# Editing a minibinder against a GatB/YqeY domain-containing protein

A phenylalanine stands out from one helix of the target, a GatB/YqeY domain-containing protein, amid a surface rich in arginines and glutamates. A 63-residue minibinder meets this site with its first two helices.

Target sequence: MTVAERLRSDITAAMKAGERDRVGALRLLLSELQKAAKEGDGDELAVLRRERKRRLDAAEQFTGGGREELAAREAGEAELIASYLPAELSDEELQAIVRDAVAETGASSPKEMGQVMKAAMARTGGRADGKRVSAHVREALAS

Starting binder: SVKEFFEALERLYRAGPEGPYLTRSGLAAYQEALEANPNASPEEIEEITRRGTRALERALRAL

In silico complex, binder last:
């Protein structure tokens, strides 16, 4: 099920529940996905990450400007968007991905970290940032 | 001033259903302007901030 399909379903449920702020937030998010798709960007997860970052950036700026209520509103929308993203990989899942990447590349030393990073990052599907991945790769190659 | 900038942001945010979208756009533009001038003097930062405030005030009047 696409994120757009999930959003349409959740908008209907929020309308029935009388959750007006939630309906508004979900409609704006759906609108961003539809706009990106018309512009040839069908990568829904990339759109969600971009929109989540926009809310987090705004929240940080509102906090720095002493506008905590607005910061909290933006952070709440970022959390809502995050609920449509795949869960971040656990440390255990990431360790397994890194082991597979090491096996695939045949790497045995930290000197070959770049090869392993490339293979591991491809396997994460965007569910772990590069700093987390590099830490696990470094551990795997140091053993 | 940065204080006036955030006062304008708050007014825009609360002005209507498009308010949050417009304030995110204004914040992004402001942040982009600061990042384009990483060595900006305090005076240059204040000018960038004033321009941002005027843009927010124009957006508010257009609602």
């Amino acid at each position: 099920m696409t994120v757009a399909e999930r959003l349409r379903s959740d908008i209907t449920a929020a309308m029935k529940a009388g959750e007006r702020d939630r309906v508004g937030a979900l409609r704006l998010l759906l609108s961003e996905l539809q706009k990106a798709a018309k512009e040839g960007d069908g990568d829904e997860l990339a759109v969600l990450r971009r929109e989540r970052k926009r809310r987090l950036d705004a929240a940080e700026q509102f906090t720095g400007g002493g506008r905590e209520e607005l910061a909290a509103r933006e952070a709440g929308e970022a959390e809502l968007i995050a609920s449509y993203l795949p869960a971040e990989l656990s440390d255990e899942e990431l360790q397994a991905i890194v082991r597979d990447a090491v096996a695939e590349t045949g790497a045995s030393s930290p000197k070959e970290m770049g090869q392993v990073m490339k293979a591991a990052m491809a396997r994460t599907g965007g569910r772990a940032d590069g700093k987390r991945v590099s830490a696990h790769v470094r551990e795997a190659l140091a053993s | 001033s940065v204080k006036e900038f955030f006062e304008a942001l708050e007014r825009l945010y609360r002005a209507g259903p498009e308010g949050p979208y417009l304030t995110r756009s204004g914040l992004a533009a402001y942040q982009e302007a600061l990042e384009a001038n990483p060595n900006a003097s305090p005076e240059e930062i204040e000018e960038i901030t004033r321009r941002g405030t005027r843009a927010l005030e124009r957006a508010l009047r257009a609602l």

That phenylalanine is target Phe62. Each round edits the incumbent, the best binder so far, and is judged against it. All structures and binding outcomes here are computed, and none is measured.

1. Phenylalanine 6 goes to glutamate, leucine 9 to methionine and leucine 27 to serine. All three original residues touch target Phe62. Think of the trio as a large downgrade to predicted binding. No reliable pose emerges. Stripping hydrophobic cover from the ring is a plausible cause, though no single edit can be blamed.

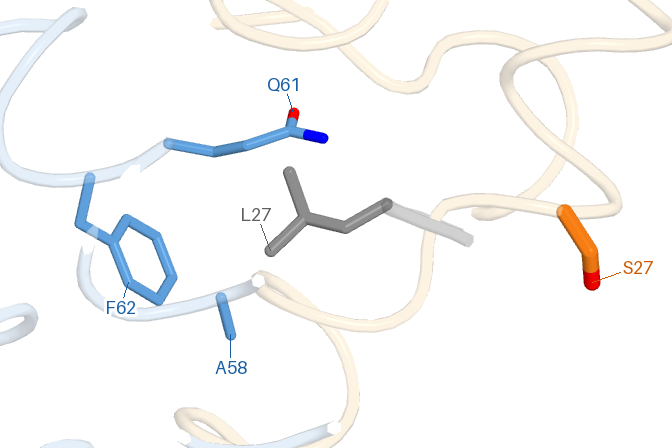
Leucine 27 to serine, overlaid on the earlier pose, with the old side chain gray, the new one orange and target Ala58, Gln61 and Phe62 blue. Only one of the repeated predictions is pictured each time, with dashes for its possible hydrogen bonds; the text goes by what most predictions agree on, which may be fewer bonds.

2. Leucine 27, which lies on helix 2 against target Ala58, Gln61 and Phe62, goes to phenylalanine. For this edit, the model expects binding to fall. The binder's placement becomes uncertain. The side chain is still hydrophobic, so its size or shape is probably at fault.

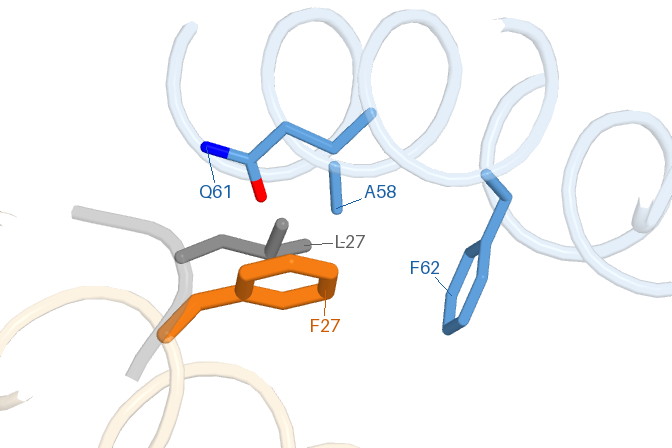
Leucine 27 to phenylalanine, beside target Ala58, Gln61 and Phe62.

3. Tyrosine 13 on helix 1 goes to threonine. The tyrosine rests against target Phe62, Leu70, Arg73 and Glu74, and hydrogen-bonds to Glu74. Owing to this edit, the modelled complex weakens greatly. It has no dependable geometry, and threonine is likely too short to span those partners.

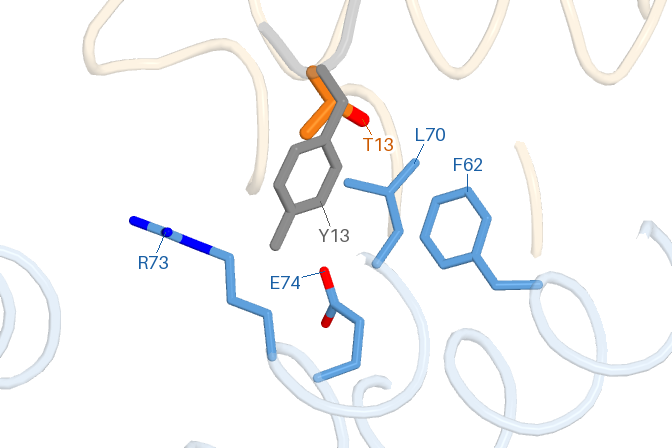
Tyrosine 13 to threonine, with target Phe62, Leu70, Arg73 and Glu74.

4. The same tyrosine 13, with its ring packing and hydrogen bond, goes to alanine. Per the model, binding moves sharply downward from the incumbent. The pose is again unresolved. Both small replacements suggest that this spot needs the reach of a ring, perhaps with its hydroxyl too.

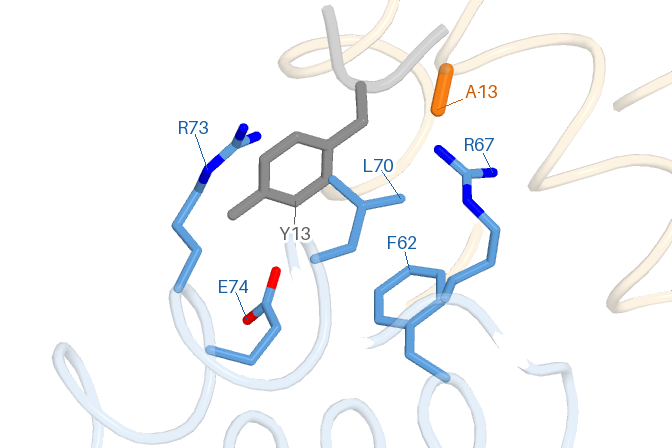
Tyrosine 13 to alanine, with target Phe62, Arg67, Leu70, Arg73 and Glu74.

5. Arginine 24 on helix 2 goes to serine. The arginine forms salt bridges with target Glu74 and Glu77 and lies along target Arg55 despite their like charges. With this edit, predicted affinity will probably decrease steeply. No trustworthy pose remains, presumably because serine has neither the length nor the charge to engage the glutamates.

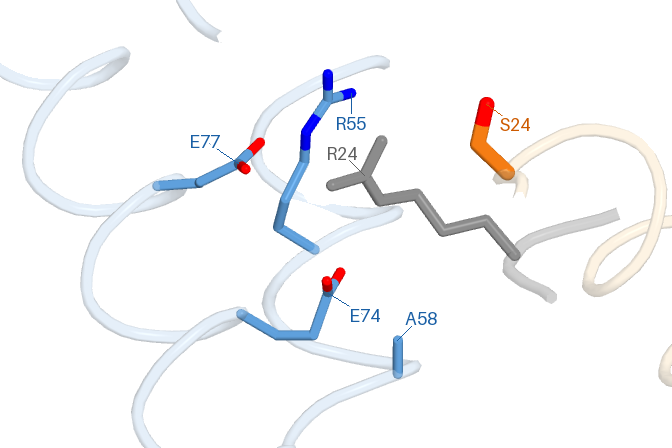
Arginine 24 to serine, overlaid on the earlier pose near target Arg55, Ala58, Glu74 and Glu77.

6. Glutamine 31, a helix 2 residue hydrogen-bonded to target Gln61, goes to arginine. The computed affinity conferred by this edit exceeds that of the incumbent. Arg31 makes a salt bridge with target Asp57, and the charged pair may be worth more than the neutral bond. The edit carries forward.

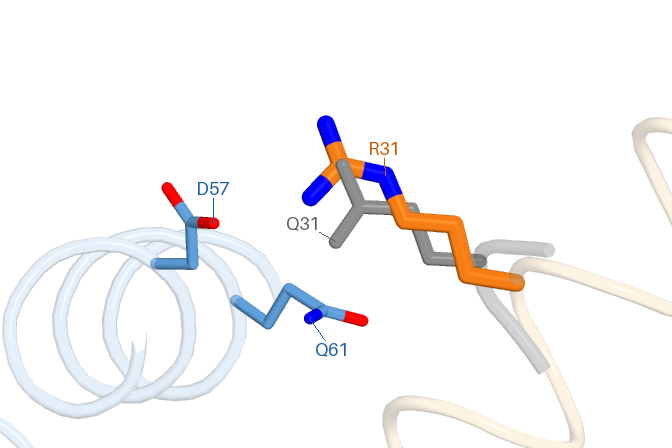
Glutamine 31 to arginine, with target Asp57 and Gln61.

7. Phenylalanine 6 on helix 1 goes to tryptophan. The phenylalanine covers target Gln61, Phe62, Gly65 and the loop residue Arg67. Think of this edit as a downgrade to modelled binding. Trp6 keeps those partners, but binder Leu9 loses its packing against Phe62, hinting that the larger ring crowds its neighbor.

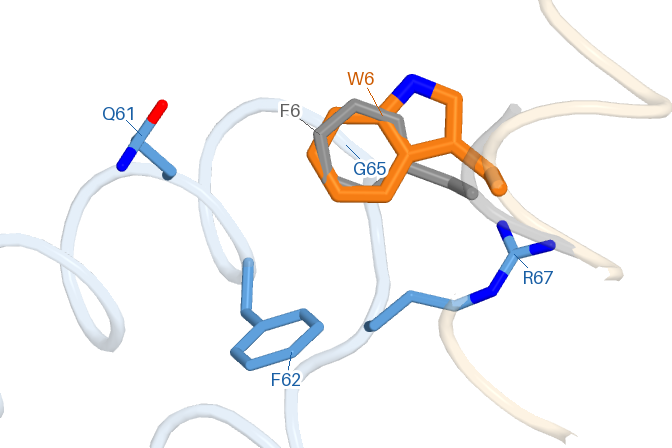
Phenylalanine 6 to tryptophan, with target Gln61, Phe62, Gly65 and Arg67.

8. Arginine 14 on helix 1 goes to lysine. The arginine pairs with target Glu69 while sitting near the positive target Arg73. For this edit, the model expects binding to hold. Lys14 keeps the salt bridge and avoids Arg73, but binder Glu10 now approaches Glu69, so one repulsion may replace another. Arg14 stays.

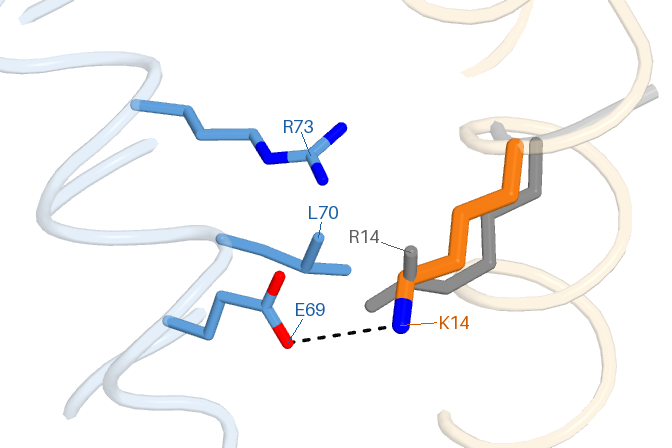
Arginine 14 to lysine, with target Glu69, Leu70 and Arg73.

9. Tyrosine 21 on helix 2, which only grazes target Glu32 and Lys35, goes to isoleucine. After this edit, the predicted complex stays about as strong as before. Ile21 brushes target Leu28 and Glu32, and binder Arg31 gains a salt bridge to target Glu60. Neither side chain at position 21 seems to contribute much, and the incumbent stands.

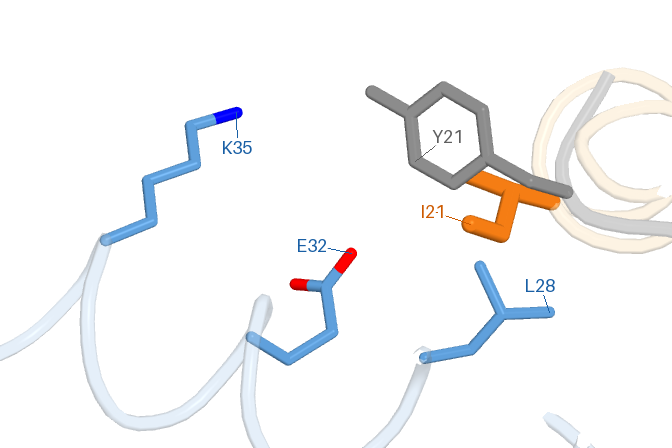
Tyrosine 21 to isoleucine, with target Leu28, Glu32 and Lys35.

10. Glutamate 7 goes to glutamine, glutamate 10 to methionine and arginine 24 to histidine. Glu7 skims target Arg67, Glu10 pairs with that arginine and touches target Leu70, and Arg24 bridges target Glu74 and Glu77. Per the model, binding moves far downward. No pose is convincing. Lost salt bridges are the likely reason, in line with round 5, but the edits cannot be separated.

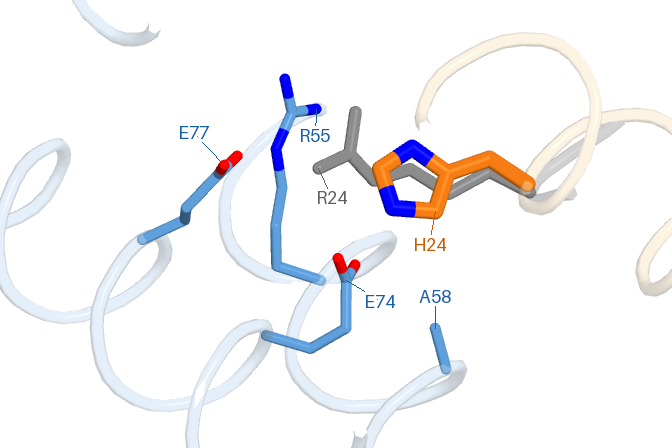
Arginine 24 to histidine, overlaid on the earlier pose near target Arg55, Ala58, Glu74 and Glu77.

11. Arginine 31, the partner of target Asp57, goes to leucine. In that event, modelled affinity will probably decrease. Leu31 lies against target Asp57 and Gln61 with no charge to offer. Binder Phe6 also slips from target Arg67, and binder Leu27 from target Phe62, so the salt bridge may help seat this version of the binder.

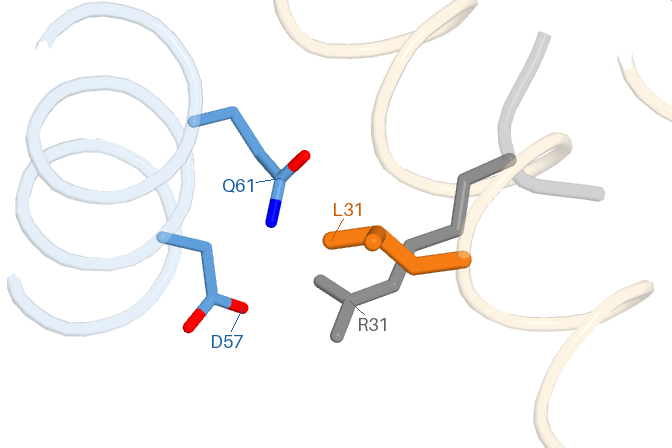
Arginine 31 to leucine, with target Asp57 and Gln61.

12. Phenylalanine 6 goes to leucine, tyrosine 21 to asparagine and leucine 27 to histidine. Phe6 and Leu27 both contact target Gln61 and Phe62, while Tyr21 hardly reaches the target. The predicted affinity of this set trails the incumbent's by a wide margin. There is no firm pose to inspect, but smaller or more polar side chains plausibly cover Phe62 poorly.

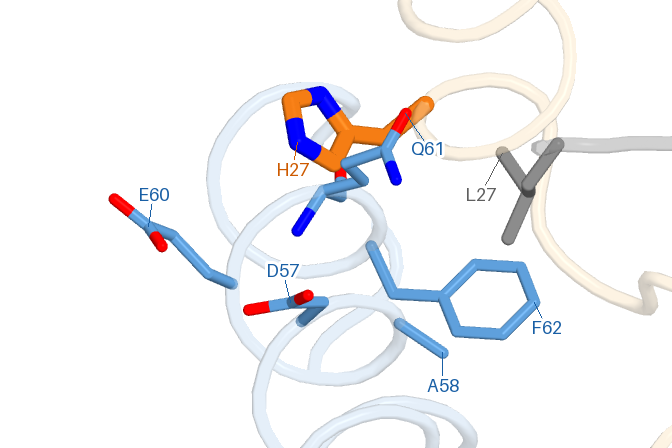
Leucine 27 to histidine, overlaid on the earlier pose near target Asp57, Ala58, Glu60, Gln61 and Phe62.

13. Phenylalanine 6 goes to tyrosine, glutamate 10 to serine and glycine 26 to leucine. Phe6 and Glu10 share target Arg67, and Gly26 on helix 2 has no lasting target contact. Think of these edits as a major downgrade to expected binding. The model cannot place the binder reliably. An awkward hydroxyl, a missing salt bridge or added bulk could each contribute.

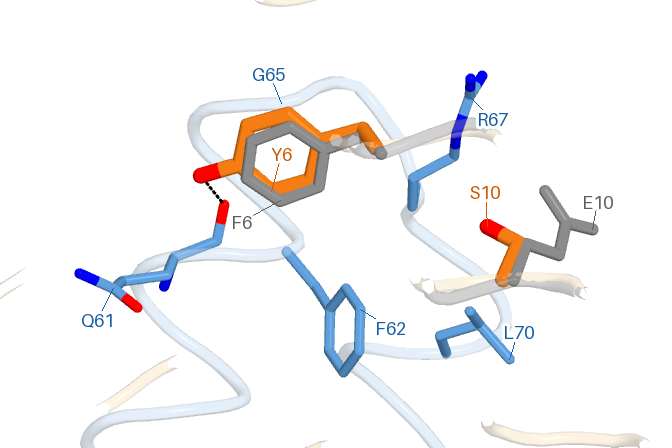
Phenylalanine 6 to tyrosine and glutamate 10 to serine, with target Gln61, Phe62, Gly65, Arg67 and Leu70.

14. Phenylalanine 6 goes to lysine, glutamate 10 to glutamine and leucine 27 to threonine. Between them, the originals cover target Phe62 and pair with target Arg67. For this set, the model expects binding to fall heavily. The docking is uncertain. Together the edits probably thin the hydrophobic contact and leave Arg67 facing a like charge.

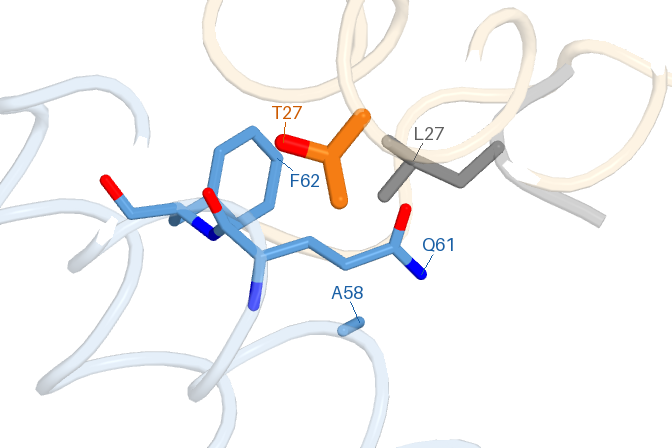
Leucine 27 to threonine, overlaid on the earlier pose near target Ala58, Gln61 and Phe62.

15. Leucine 9, pressed against target Phe62 from helix 1, goes to alanine. Owing to this edit, the computed complex strengthens greatly. Ala9 scarcely meets Phe62, but binder Leu27 gains a backbone hydrogen bond to target Gln61, and binder Arg31 a salt bridge to target Glu60. Less bulk may let helix 2 settle closer. Ala9 joins the incumbent.

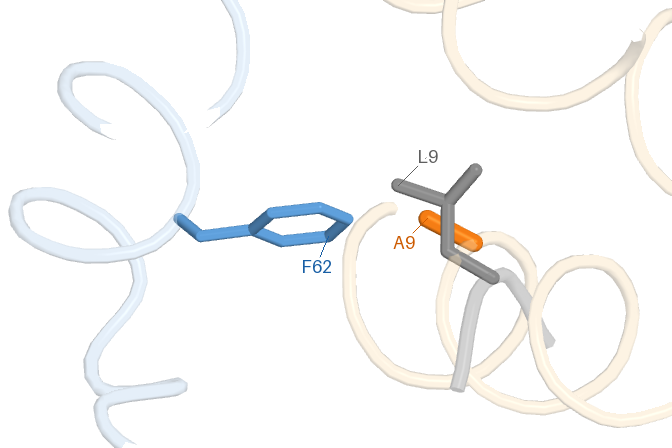
Leucine 9 to alanine, beside target Phe62.

16. Phenylalanine 6 goes to tryptophan, glutamate 7 to aspartate and tyrosine 21 to aspartate. Phe6 covers the patch around target Phe62, while the other two make only glancing contacts. Per the model, binding moves upward, and all three edits are kept. Trp6 retains the patch and Asp7 pairs with target Arg67. Asp21 makes a salt bridge and a backbone hydrogen bond with target Arg54, despite nearby target Glu32 and Glu51. Binder Arg24 and Ser25 also meet Arg54, while binder Arg31 releases target Asp57. The new charge pairs may explain the gain, and Ala9 may leave room that tryptophan lacks in round 7, but neither idea is tested alone.

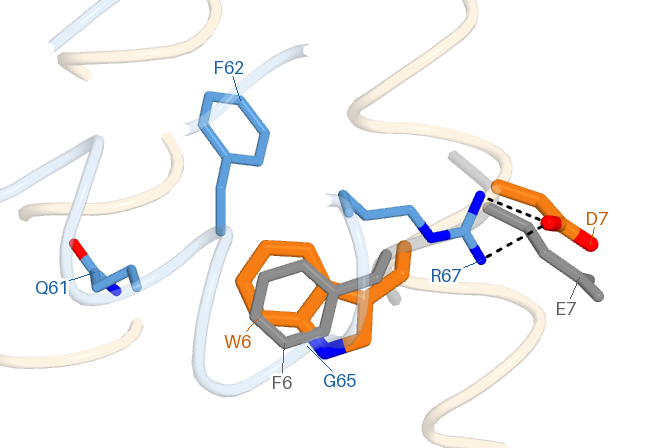
Phenylalanine 6 to tryptophan and glutamate 7 to aspartate, with target Gln61, Phe62, Gly65 and Arg67.

17. On helix 2, threonine 23 goes to valine, arginine 31 to alanine and alanine 36 to glutamate. Thr23 touches target Phe62, Arg31 engages target Glu60 and Gln61, and Ala36 has no regular target partner. With these edits, predicted affinity will probably stay put. Val23 still meets Phe62, Ala31 grazes Gln61, and Glu36 finds no stable contact. Arg31 may matter less without its bridge to target Asp57, or the other edits may compensate. The incumbent stays.

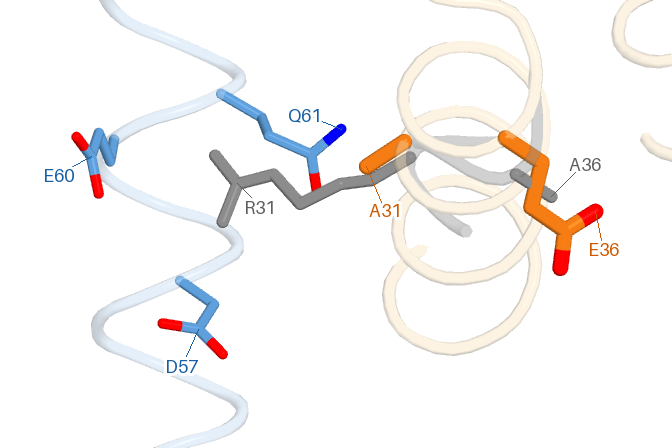
Arginine 31 to alanine and alanine 36 to glutamate, with target Asp57, Glu60 and Gln61.

The best design overall comes from round 16. It differs from the start by Trp6, Asp7, Ala9, Asp21 and Arg31, and is predicted to bind far better, with a confidently modelled interface.

Final binder: SVKEFWDAAERLYRAGPEGPDLTRSGLAAYREALEANPNASPEEIEEITRRGTRALERALRAL

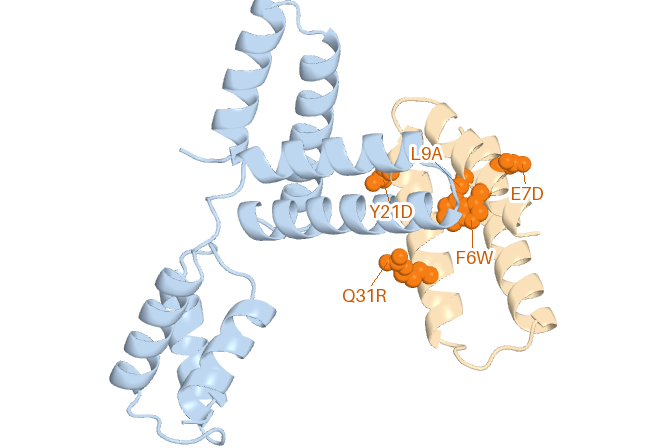
The whole final complex, with the target pale blue, the binder pale orange and side chains that differ from the start as orange spheres.

The predictions favor a fitted hydrophobic cover over target Phe62. On the binder, that means Tyr13, Leu27 and an aromatic ring at position 6, with a small alanine at position 9. Tryptophan at 6 fares worse alone and succeeds only alongside other edits.

Around this core, they favor complementary charges. Binder Arg24, reaching target Glu74 and Glu77, has the clearest support. Binder acids at 7 and 10 face target Arg67, and one at 21 faces target Arg54, though their individual value is unknown. Either arginine or lysine at binder position 14 suits target Glu69, while the benefit of binder Arg31 appears to depend on context. The changes to avoid, by these predictions, are shrinking Tyr13, removing the long positive side chain at 24, and putting an aromatic ring at 27. Polar replacements at 6 and 27 also look unfavorable, although they appear only in combined edits.